# Side-chain changes in a nanobody designed against a terminase small subunit

Target, the terminase small subunit from unclassified Schitoviridae: MSEVITEPTRIEQMERSLENAKQAALDLQAFERLMANRDFRDIVLNKFMVTECARYAQQSGNVMLTEQQRADALCMAQAAGHLKSFLHVYSTQLATKAGSVEGLETDLEQMRQEESEEQEG

Starting nanobody (VHH): QVQLQESGGGLVQAGGSLRLSCAASGRTDDLITMAWFRQTPGKEREFVAAILLQLGTTLYADSVKGRLTISRGNAKNTVSLQMNVLKPDDTAVYYCAARVPGEELRYQYWGQGTQVTVSS

Modelled complex:
């Protein structure tokens, strides 16, 4: 029997959306373990993103340095900002998708019930 | 192991404001997320807002966006819920909740609740 490739149904599309949301929930659990790790908090969230960021920002305005040294310092300070932005965006995306699991399960159950009733009718 | 203490509830007229506060104590080193839920009699608890303590990332229920703001407090492991432009529909018992990492994204710790009543 040959396999037929067809467009996903409404239910199959919802099932894929639910699978993606459940994967986001697993990823959020891993993210939360990382954020709870004391070494990550101390080294990345505090040392790099606060203490070293401030030091590099001061160096970027130090007139005793060369122009290239000041530019490099500015790039290092900005790296802390970019990492913080990534962590914020990523955590927001994960939390939003993971928060949709219950609603998607409810919607999928309703769609399956409605489709069953239409086919029996 | 973690105790949550809520404060700030009360009676307010529609259009008014309240600020709820919740402080976590006990074994708080692993706390990741704190949240507010609310419940009216005869209904299930409804999610209101959550905050990831380390980054300040916030999430809101659609019904409260723009009116309620969750934020970290000045003290470690303290959160606030600023409630503005309150409506009678906001009347509920408001619960603070907290989560540590685990196999599920459930809140393991809950406060006793504080009543918010919005009169018309």
């Amino acid at each position: 029997m040959s396999e037929v490739i067809t467009e996903p149904t409404r239910i199959e599309q919802m099932e894929r959306s639910l699978e993606n949301a459940k994967q986001a929930a697993l990823d959020l659990q891993a993210f939360e373990r990382l954020m709870a790790n004391r070494d990550f908090r101390d080294i990345v969230l505090n040392k790099f993103m606060v203490t070293e960021c401030a030091r590099y920002a001061q160096q970027s305005g130090n007139v005793m340095l060369t122009e290239q040294q000041r530019a490099d310092a500015l790039c290092m300070a900005q790296a802390a900002g970019h990492l913080k932005s990534f962590l914020h965006v990523y955590s927001t995306q994960l939390a939003t998708k993971a928060g949709s699991v219950e609603g998607l399960e409810t919607d999928l159950e309703q769609m399956r019930q409605e489709e069953s009733e239409e086919q029996e009718g | 192991q973690v105790q949550l203490q809520e404060s700030g509830g009360g009676l307010v007229q529609a259009g008014g404001s309240l600020r709820l506060s919740c402080a976590a104590s006990g074994r708080t080193d692993d706390l990741i997320t704190m949240a507010w839920f609310r419940q009216t009699p005869g209904k299930e608890r409804e999610f209101v807002a959550a905050i990831l303590l380390q980054l300040g990332t916030t999430l809101y229920a659609d019904s409260v966006k723009g009116r309620l703001t969750i934020s970290r407090g000045n003290a470690k492991n303290t959160v606030s819920l600023q409630m503005n432009v309150l409506k009678p529909d906001d009347t509920a018992v408001y619960y603070c909740a907290a989560r540590v990492p685990g196999e599920e994204l459930r809140y393991q710790y809950w406060g006793q609740g504080t009543q918010v009543t919005v009169s018309s």

The site was helical, taking in target residues from Ala25 to Met49 and from Lys84 to Ala98. Its hydrophobic side chains, including Phe31, Met35 and Leu87, were accompanied by charged ones such as Glu32 and Arg41. All three binder loops, CDR1, CDR2 and CDR3, reached it.

All structures and binding outcomes described here were computed, and none was measured. Each variant was built on and compared with the template, the best design up to that point. Residues are numbered sequentially along each chain, without an antibody numbering scheme.

## Methionine in place of Leu55

Methionine replaced Leu55 of CDR2, which lay against target Phe31, Met35 and Leu87 and made a backbone hydrogen bond to His88. The variant was predicted to bind much more weakly. It could not be placed reliably on the target, leaving the cause unclear.

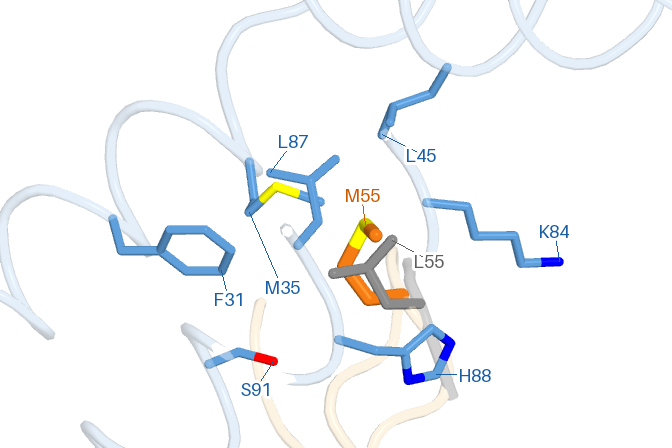
Methionine (orange) in place of Leu55 (gray), overlaid on the template's pose, with target residues including Phe31, Met35 and Leu87 in blue. These views use one predicted model apiece and draw its polar contacts as dashes; the description keeps to bonds found in a majority of the models.

## Methionine in place of Thr57

Thr57 of CDR2, here changed to methionine, hydrogen-bonded to target His88 and Ser91 and rested against Ser91 and Thr92. This variant ranked far lower. Methionine lacks threonine's hydroxyl, but no dependable structure emerged to show whether that mattered.

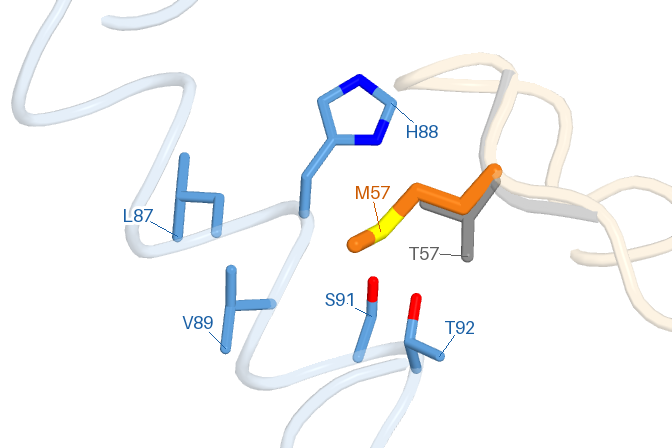
Methionine in place of Thr57, overlaid on the template's pose near target His88, Ser91 and Thr92.

## Phenylalanine in place of Ile32

In CDR1, phenylalanine replaced Ile32, which sat against target Glu32, Met35 and Ala36. The modelled interaction became much weaker, and its geometry was uncertain. An aromatic ring may have been too bulky so close to the helix.

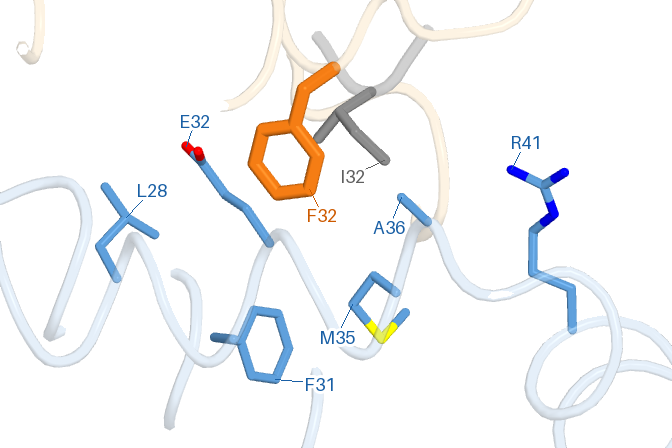
Phenylalanine in place of Ile32, with target Glu32, Met35 and Ala36.

## Serine in place of Asp30 and phenylalanine in place of Leu55

Serine replaced Asp30 of CDR1, which only grazed target Ala36, and phenylalanine replaced Leu55 against target Phe31, Met35 and Leu87. The pair was predicted to be very harmful. No reliable complex resulted. The larger ring may have fitted the hydrophobic patch poorly, although this variant could not separate the two changes.

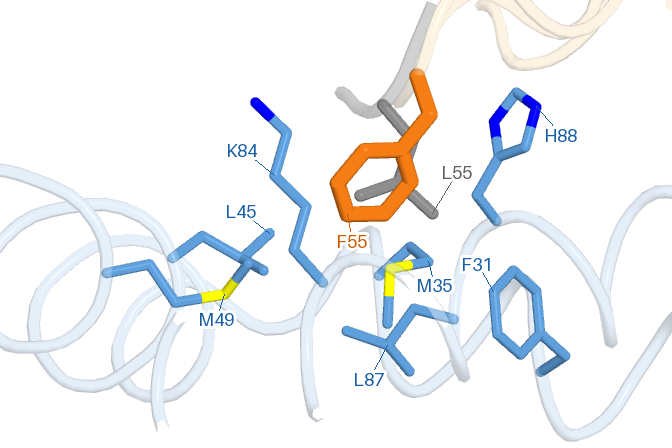
Phenylalanine in place of Leu55, with target Phe31, Met35 and Leu87.

## Phenylalanine in place of Leu105

Leu105 of CDR3, which contacted target Ala25, Leu28 and Gln29, became phenylalanine. The variant was predicted to bind far worse and had no well-defined placement. Since both side chains are hydrophobic, size or shape was the likelier problem.

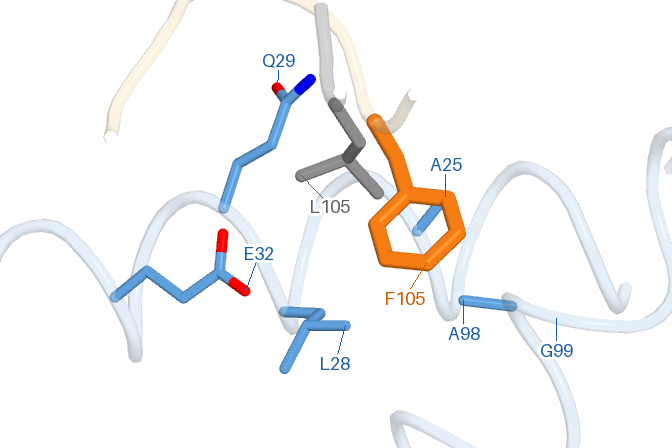
Phenylalanine in place of Leu105, with target Ala25, Leu28 and Gln29.

## Isoleucine in place of Leu59

Isoleucine replaced Leu59 of CDR2, which leaned on target Ala95. The variant ranked lower, and its position on the target was uncertain. Isoleucine branches closer to the backbone than leucine, which may have spoiled this small contact.

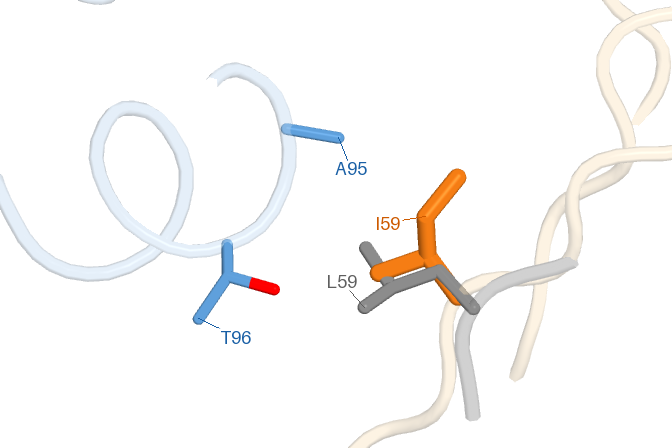
Isoleucine in place of Leu59, with target Ala95 and Thr96.

## Arginine in place of Ile32 and asparagine in place of Glu103

Arginine replaced Ile32 against target Glu32, Met35 and Ala36, while asparagine replaced Glu103 of CDR3, which made a backbone hydrogen bond to target Gln29. Predicted binding was weaker. The nanobody adopted a different pose, with Arg32 only brushing target Glu32, Ser91, Thr92 and Ala95, and Asn103 just reaching target His88. A long, charged side chain may not have suited isoleucine's space, but neither change was tested alone.

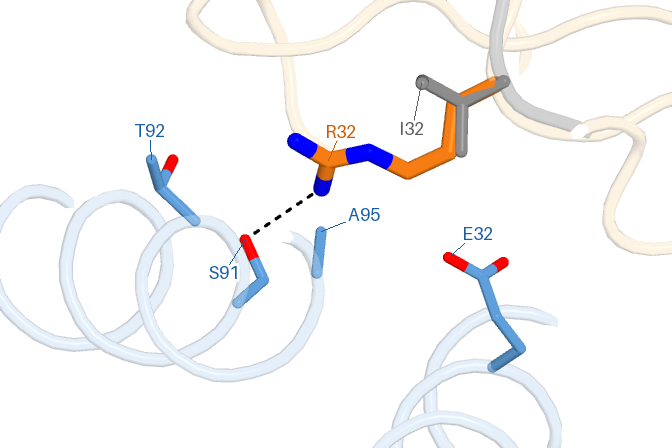
Arginine in place of Ile32, with the template overlaid on the new pose, near target Glu32, Ser91, Thr92 and Ala95.

## Glutamate in place of Gln54 and tyrosine in place of Arg99

Gln54 of CDR2, which lay against target Met35 and Arg41, became glutamate. Arg99 of CDR3, which formed a salt bridge with target Glu32, became tyrosine. The variant ranked far lower and gave no trustworthy structure. Losing the charge pair was a plausible cause, though the glutamate may also have contributed.

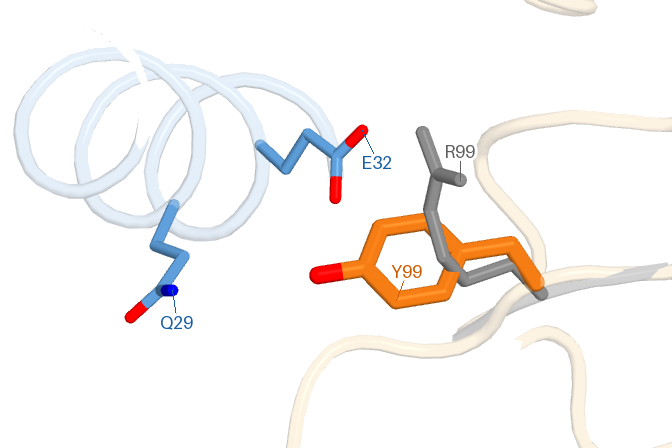
Tyrosine in place of Arg99, overlaid on the template's pose near target Gln29 and Glu32.

## Glutamine in place of Asp29

Glutamine replaced Asp29 of CDR1, which made a backbone hydrogen bond to target Arg41. The change was predicted to be very harmful, and the complex was poorly defined. A backbone bond did not readily explain this. Aspartate may have supported the loop's shape or offered a favorable charge near the arginine.

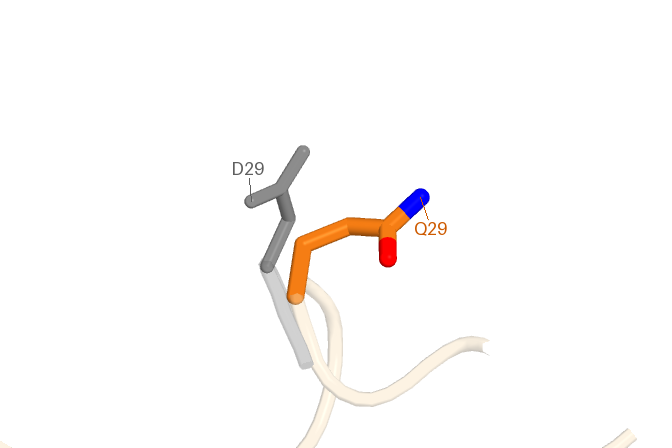
Glutamine in place of Asp29, with no target residue near enough to be drawn.

## Valine in place of Thr33

Thr33 of CDR1, in only marginal contact with target Glu32, became valine. The variant was predicted to bind more tightly and succeeded the starting design as the template. Val33 made the same marginal contact, so the interface did not explain the gain. Exchanging a hydroxyl for a methyl group may have improved packing within the nanobody.

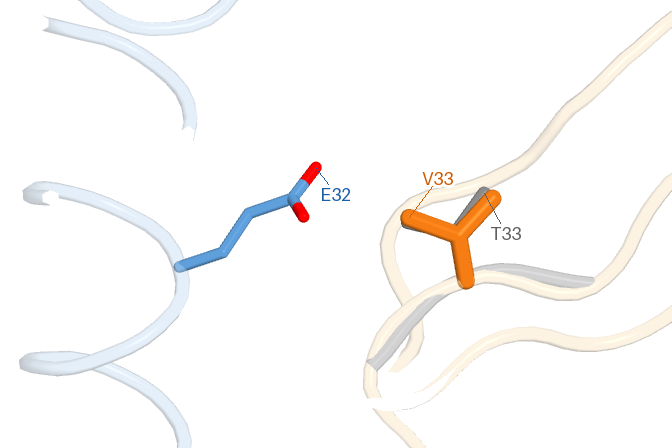
Valine in place of Thr33, with target Glu32.

## Methionine in place of Leu55

On the Val33 template, methionine again replaced Leu55, which still met target Phe31, Met35, Leu87 and His88. The change was predicted to be harmless but brought no clear gain and was not kept. Met55 lay against target Met35, Lys84, Leu87 and His88. Binder Leu52 gained contact with target Phe31, while Thr57 lost its hydrogen bond to target His88. Given the earlier result with methionine, Val33 appeared to make the design more tolerant.

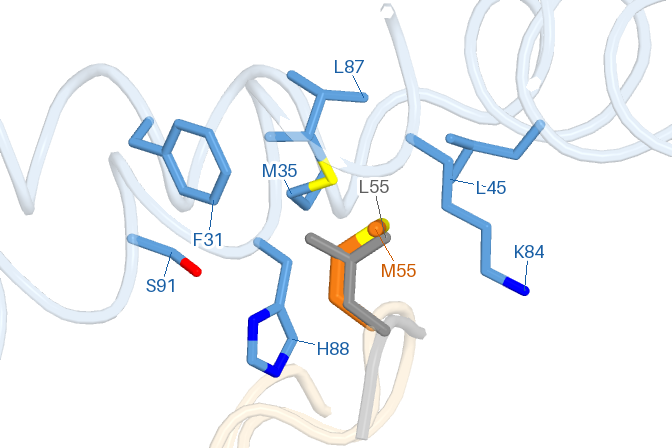
Methionine in place of Leu55, with target Phe31, Met35, Lys84, Leu87 and His88.

## Asparagine in place of Asp29 and proline in place of Leu105

Asparagine replaced Asp29, the backbone partner of target Arg41, and proline replaced Leu105 against target Ala25, Leu28 and Gln29. The modelled interaction weakened greatly, and no reliable arrangement was found. Proline may have distorted CDR3 and shortened its reach, or the lost charge in CDR1 may have mattered.

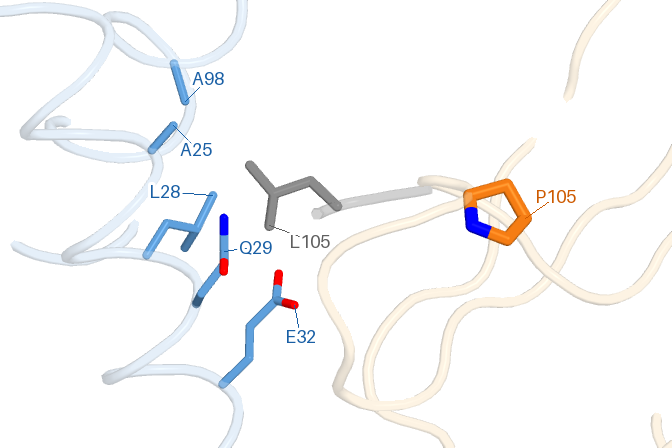
Proline in place of Leu105, overlaid on the template's pose near target Ala25, Leu28 and Gln29.

## Phenylalanine in place of Thr57

Phenylalanine replaced Thr57, which hydrogen-bonded to target His88 and Ser91 and touched Thr92. The variant was predicted to bind better and became the template, now carrying Val33 and Phe57.

The ring lay against target Lys84, Leu87 and His88. Binder Leu52 gained contact with target Phe31, and Leu55 exchanged target Phe31 and Met35 for Leu45. The threonine's hydrogen bonds were thus dispensable, probably because a broad, rigid ring supplied nonpolar packing instead. Methionine had been tried here only without Val33, so the two replacements were not directly comparable.

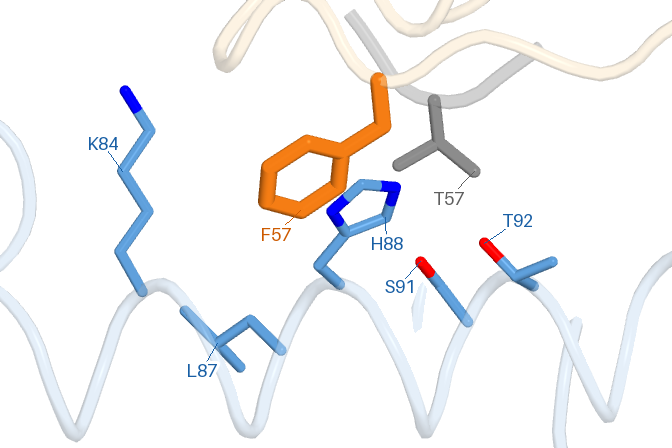
Phenylalanine in place of Thr57, with target Lys84, Leu87, His88 and Ser91.

## Glutamine in place of Glu103

Binder Glu103, with its backbone hydrogen bond to target Gln29, became glutamine. The variant ranked about level with the template and was not carried forward. Gln103 kept the bond, suggesting that the side chain's charge mattered little.

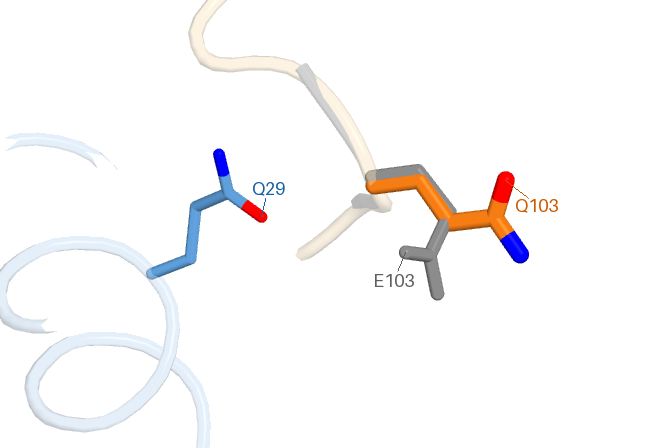
Glutamine in place of Glu103, with target Gln29.

## Histidine in place of Phe57

Histidine replaced Phe57, which rested on target Lys84, Leu87 and His88. The variant was predicted to bind much more weakly. His57 touched and hydrogen-bonded to target His88 but no longer packed against Lys84 or Leu87, while binder Gln54 and Leu55 gained contact with target Met35. These gains apparently could not make up for the surface that the larger, nonpolar ring had covered.

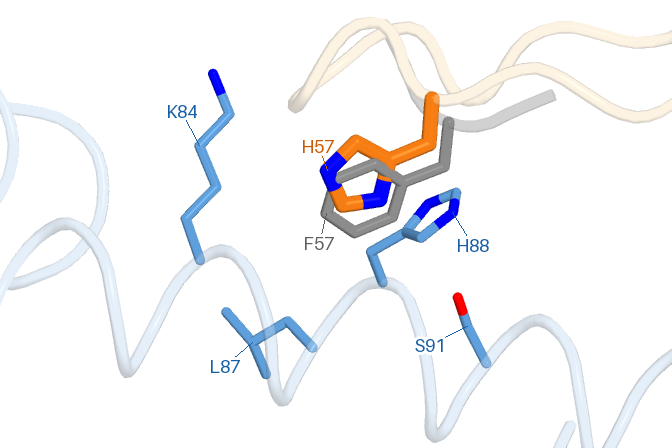
Histidine in place of Phe57, with target Lys84, Leu87 and His88.

## Valine in place of Ile32 and serine in place of Gly102

Valine replaced Ile32 against target Glu32, Met35 and Ala36, and serine replaced Gly102 of CDR3, which scarcely reached target Gln29. The modelled interaction grew stronger, and both changes entered the template. Each new residue kept its predecessor's contacts, and binder Gln54 gained one with target Met35. The smaller valine may have eased the fit, or serine may have stiffened CDR3, but neither could be credited alone.

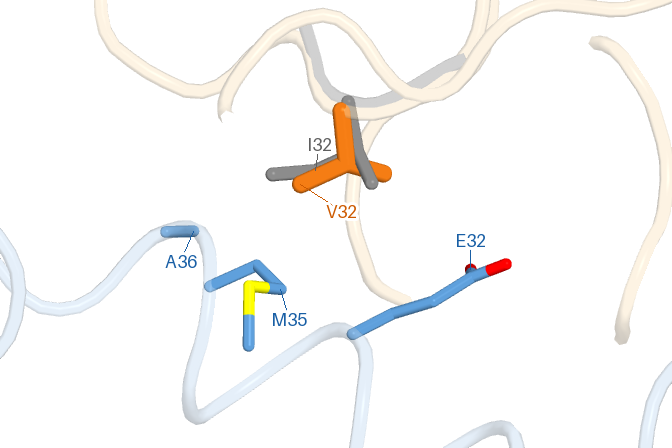
Valine in place of Ile32, with target Glu32, Met35 and Ala36.

## Serine in place of Asp29 and histidine in place of Arg99

Serine replaced Asp29, with its backbone bond to target Arg41, and histidine replaced Arg99, the salt-bridge partner of target Glu32. The variant was predicted to bind far worse and could not be positioned with confidence. Histidine, shorter and mostly neutral, was unlikely to sustain the salt bridge, although losing Asp29 could also have been responsible.

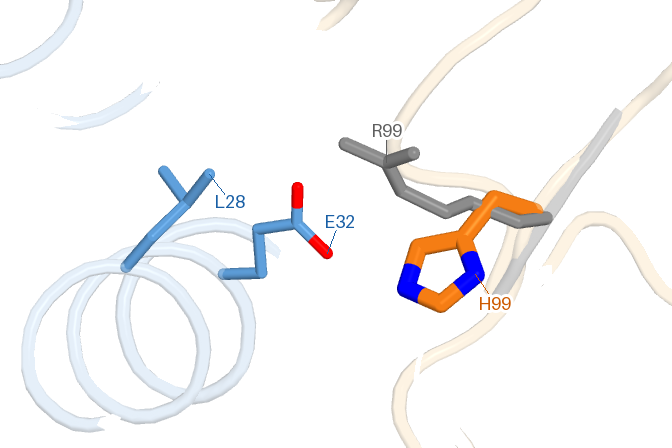
Histidine in place of Arg99, overlaid on the template's pose near target Leu28 and Glu32.

## Phenylalanine in place of Leu55

Phenylalanine alone replaced Leu55, which in this template contacted target Met35, Leu45 and Leu87. The variant ranked far lower. Phe55 kept those partners and added target Met49 and Lys84, but binder Leu52 lost its contact with target Met35, as did Gln54 with target Arg41. The ring seemed to win its extra contacts by displacing the rest of CDR2.

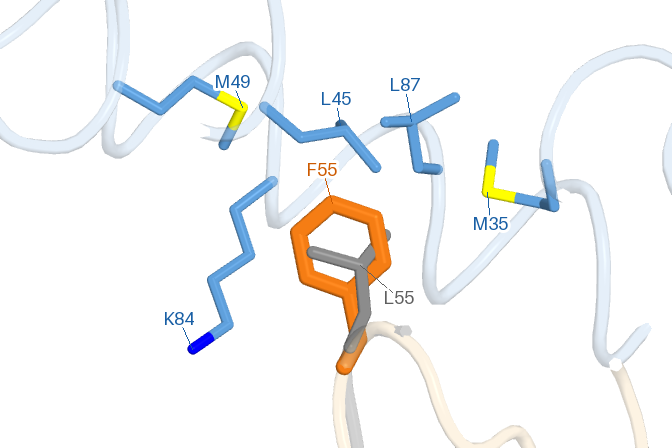
Phenylalanine in place of Leu55, with target Met35, Leu45, Met49, Lys84 and Leu87.

## The final design and what the target favored

The best design carried valine in place of both Ile32 and Thr33, phenylalanine in place of Thr57 and serine in place of Gly102. It was predicted to bind far better than the starting nanobody, with a confidently modelled interface.

Final nanobody: QVQLQESGGGLVQAGGSLRLSCAASGRTDDLVVMAWFRQTPGKEREFVAAILLQLGFTLYADSVKGRLTISRGNAKNTVSLQMNVLKPDDTAVYYCAARVPSEELRYQYWGQGTQVTVSS

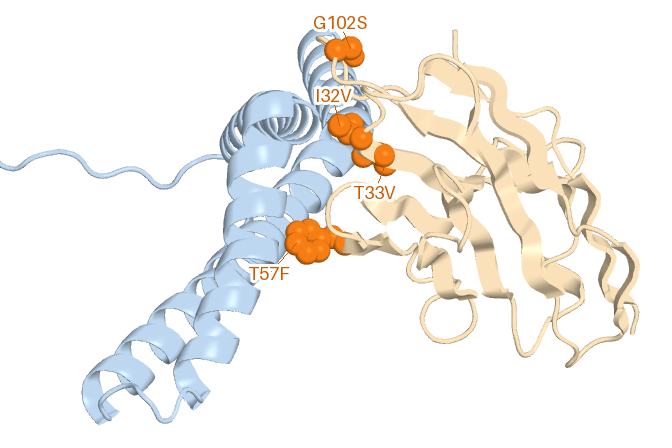
The whole final complex, with the target in pale blue, the binder in pale orange and side chains that differ from the start as orange spheres.

The predictions favored a largely hydrophobic CDR2, with Leu52 on target Phe31 and Met35, Leu55 on target Met35, Leu45 and Leu87, and a nonpolar aromatic ring at position 57 on target Lys84, Leu87 and His88. Binder Gln54 extended this surface to target Arg41. In CDR1 they favored aspartate at 29, a compact aliphatic residue at 32 and valine at 33, although the last hardly met the target. In CDR3, Arg99 paired with target Glu32, Pro101 rested on target Glu32, Arg33 and Ala36, and Leu105 covered target Ala25, Leu28 and Gln29. Position 103 made a backbone bond with either glutamate or glutamine. Leu52 and Pro101 were never varied, so their roles were inferred from contacts alone.

The predictions argued against phenylalanine at binder positions 32, 55 and 105, histidine at 57, isoleucine at 59 and glutamine at 29. Methionine ranked far lower at 57 in the starting design and was at best neutral at 55. Both variants lacking Arg99 also ranked far lower, though each carried a second change. Among the positions tested, added bulk was favored only at 57, as phenylalanine.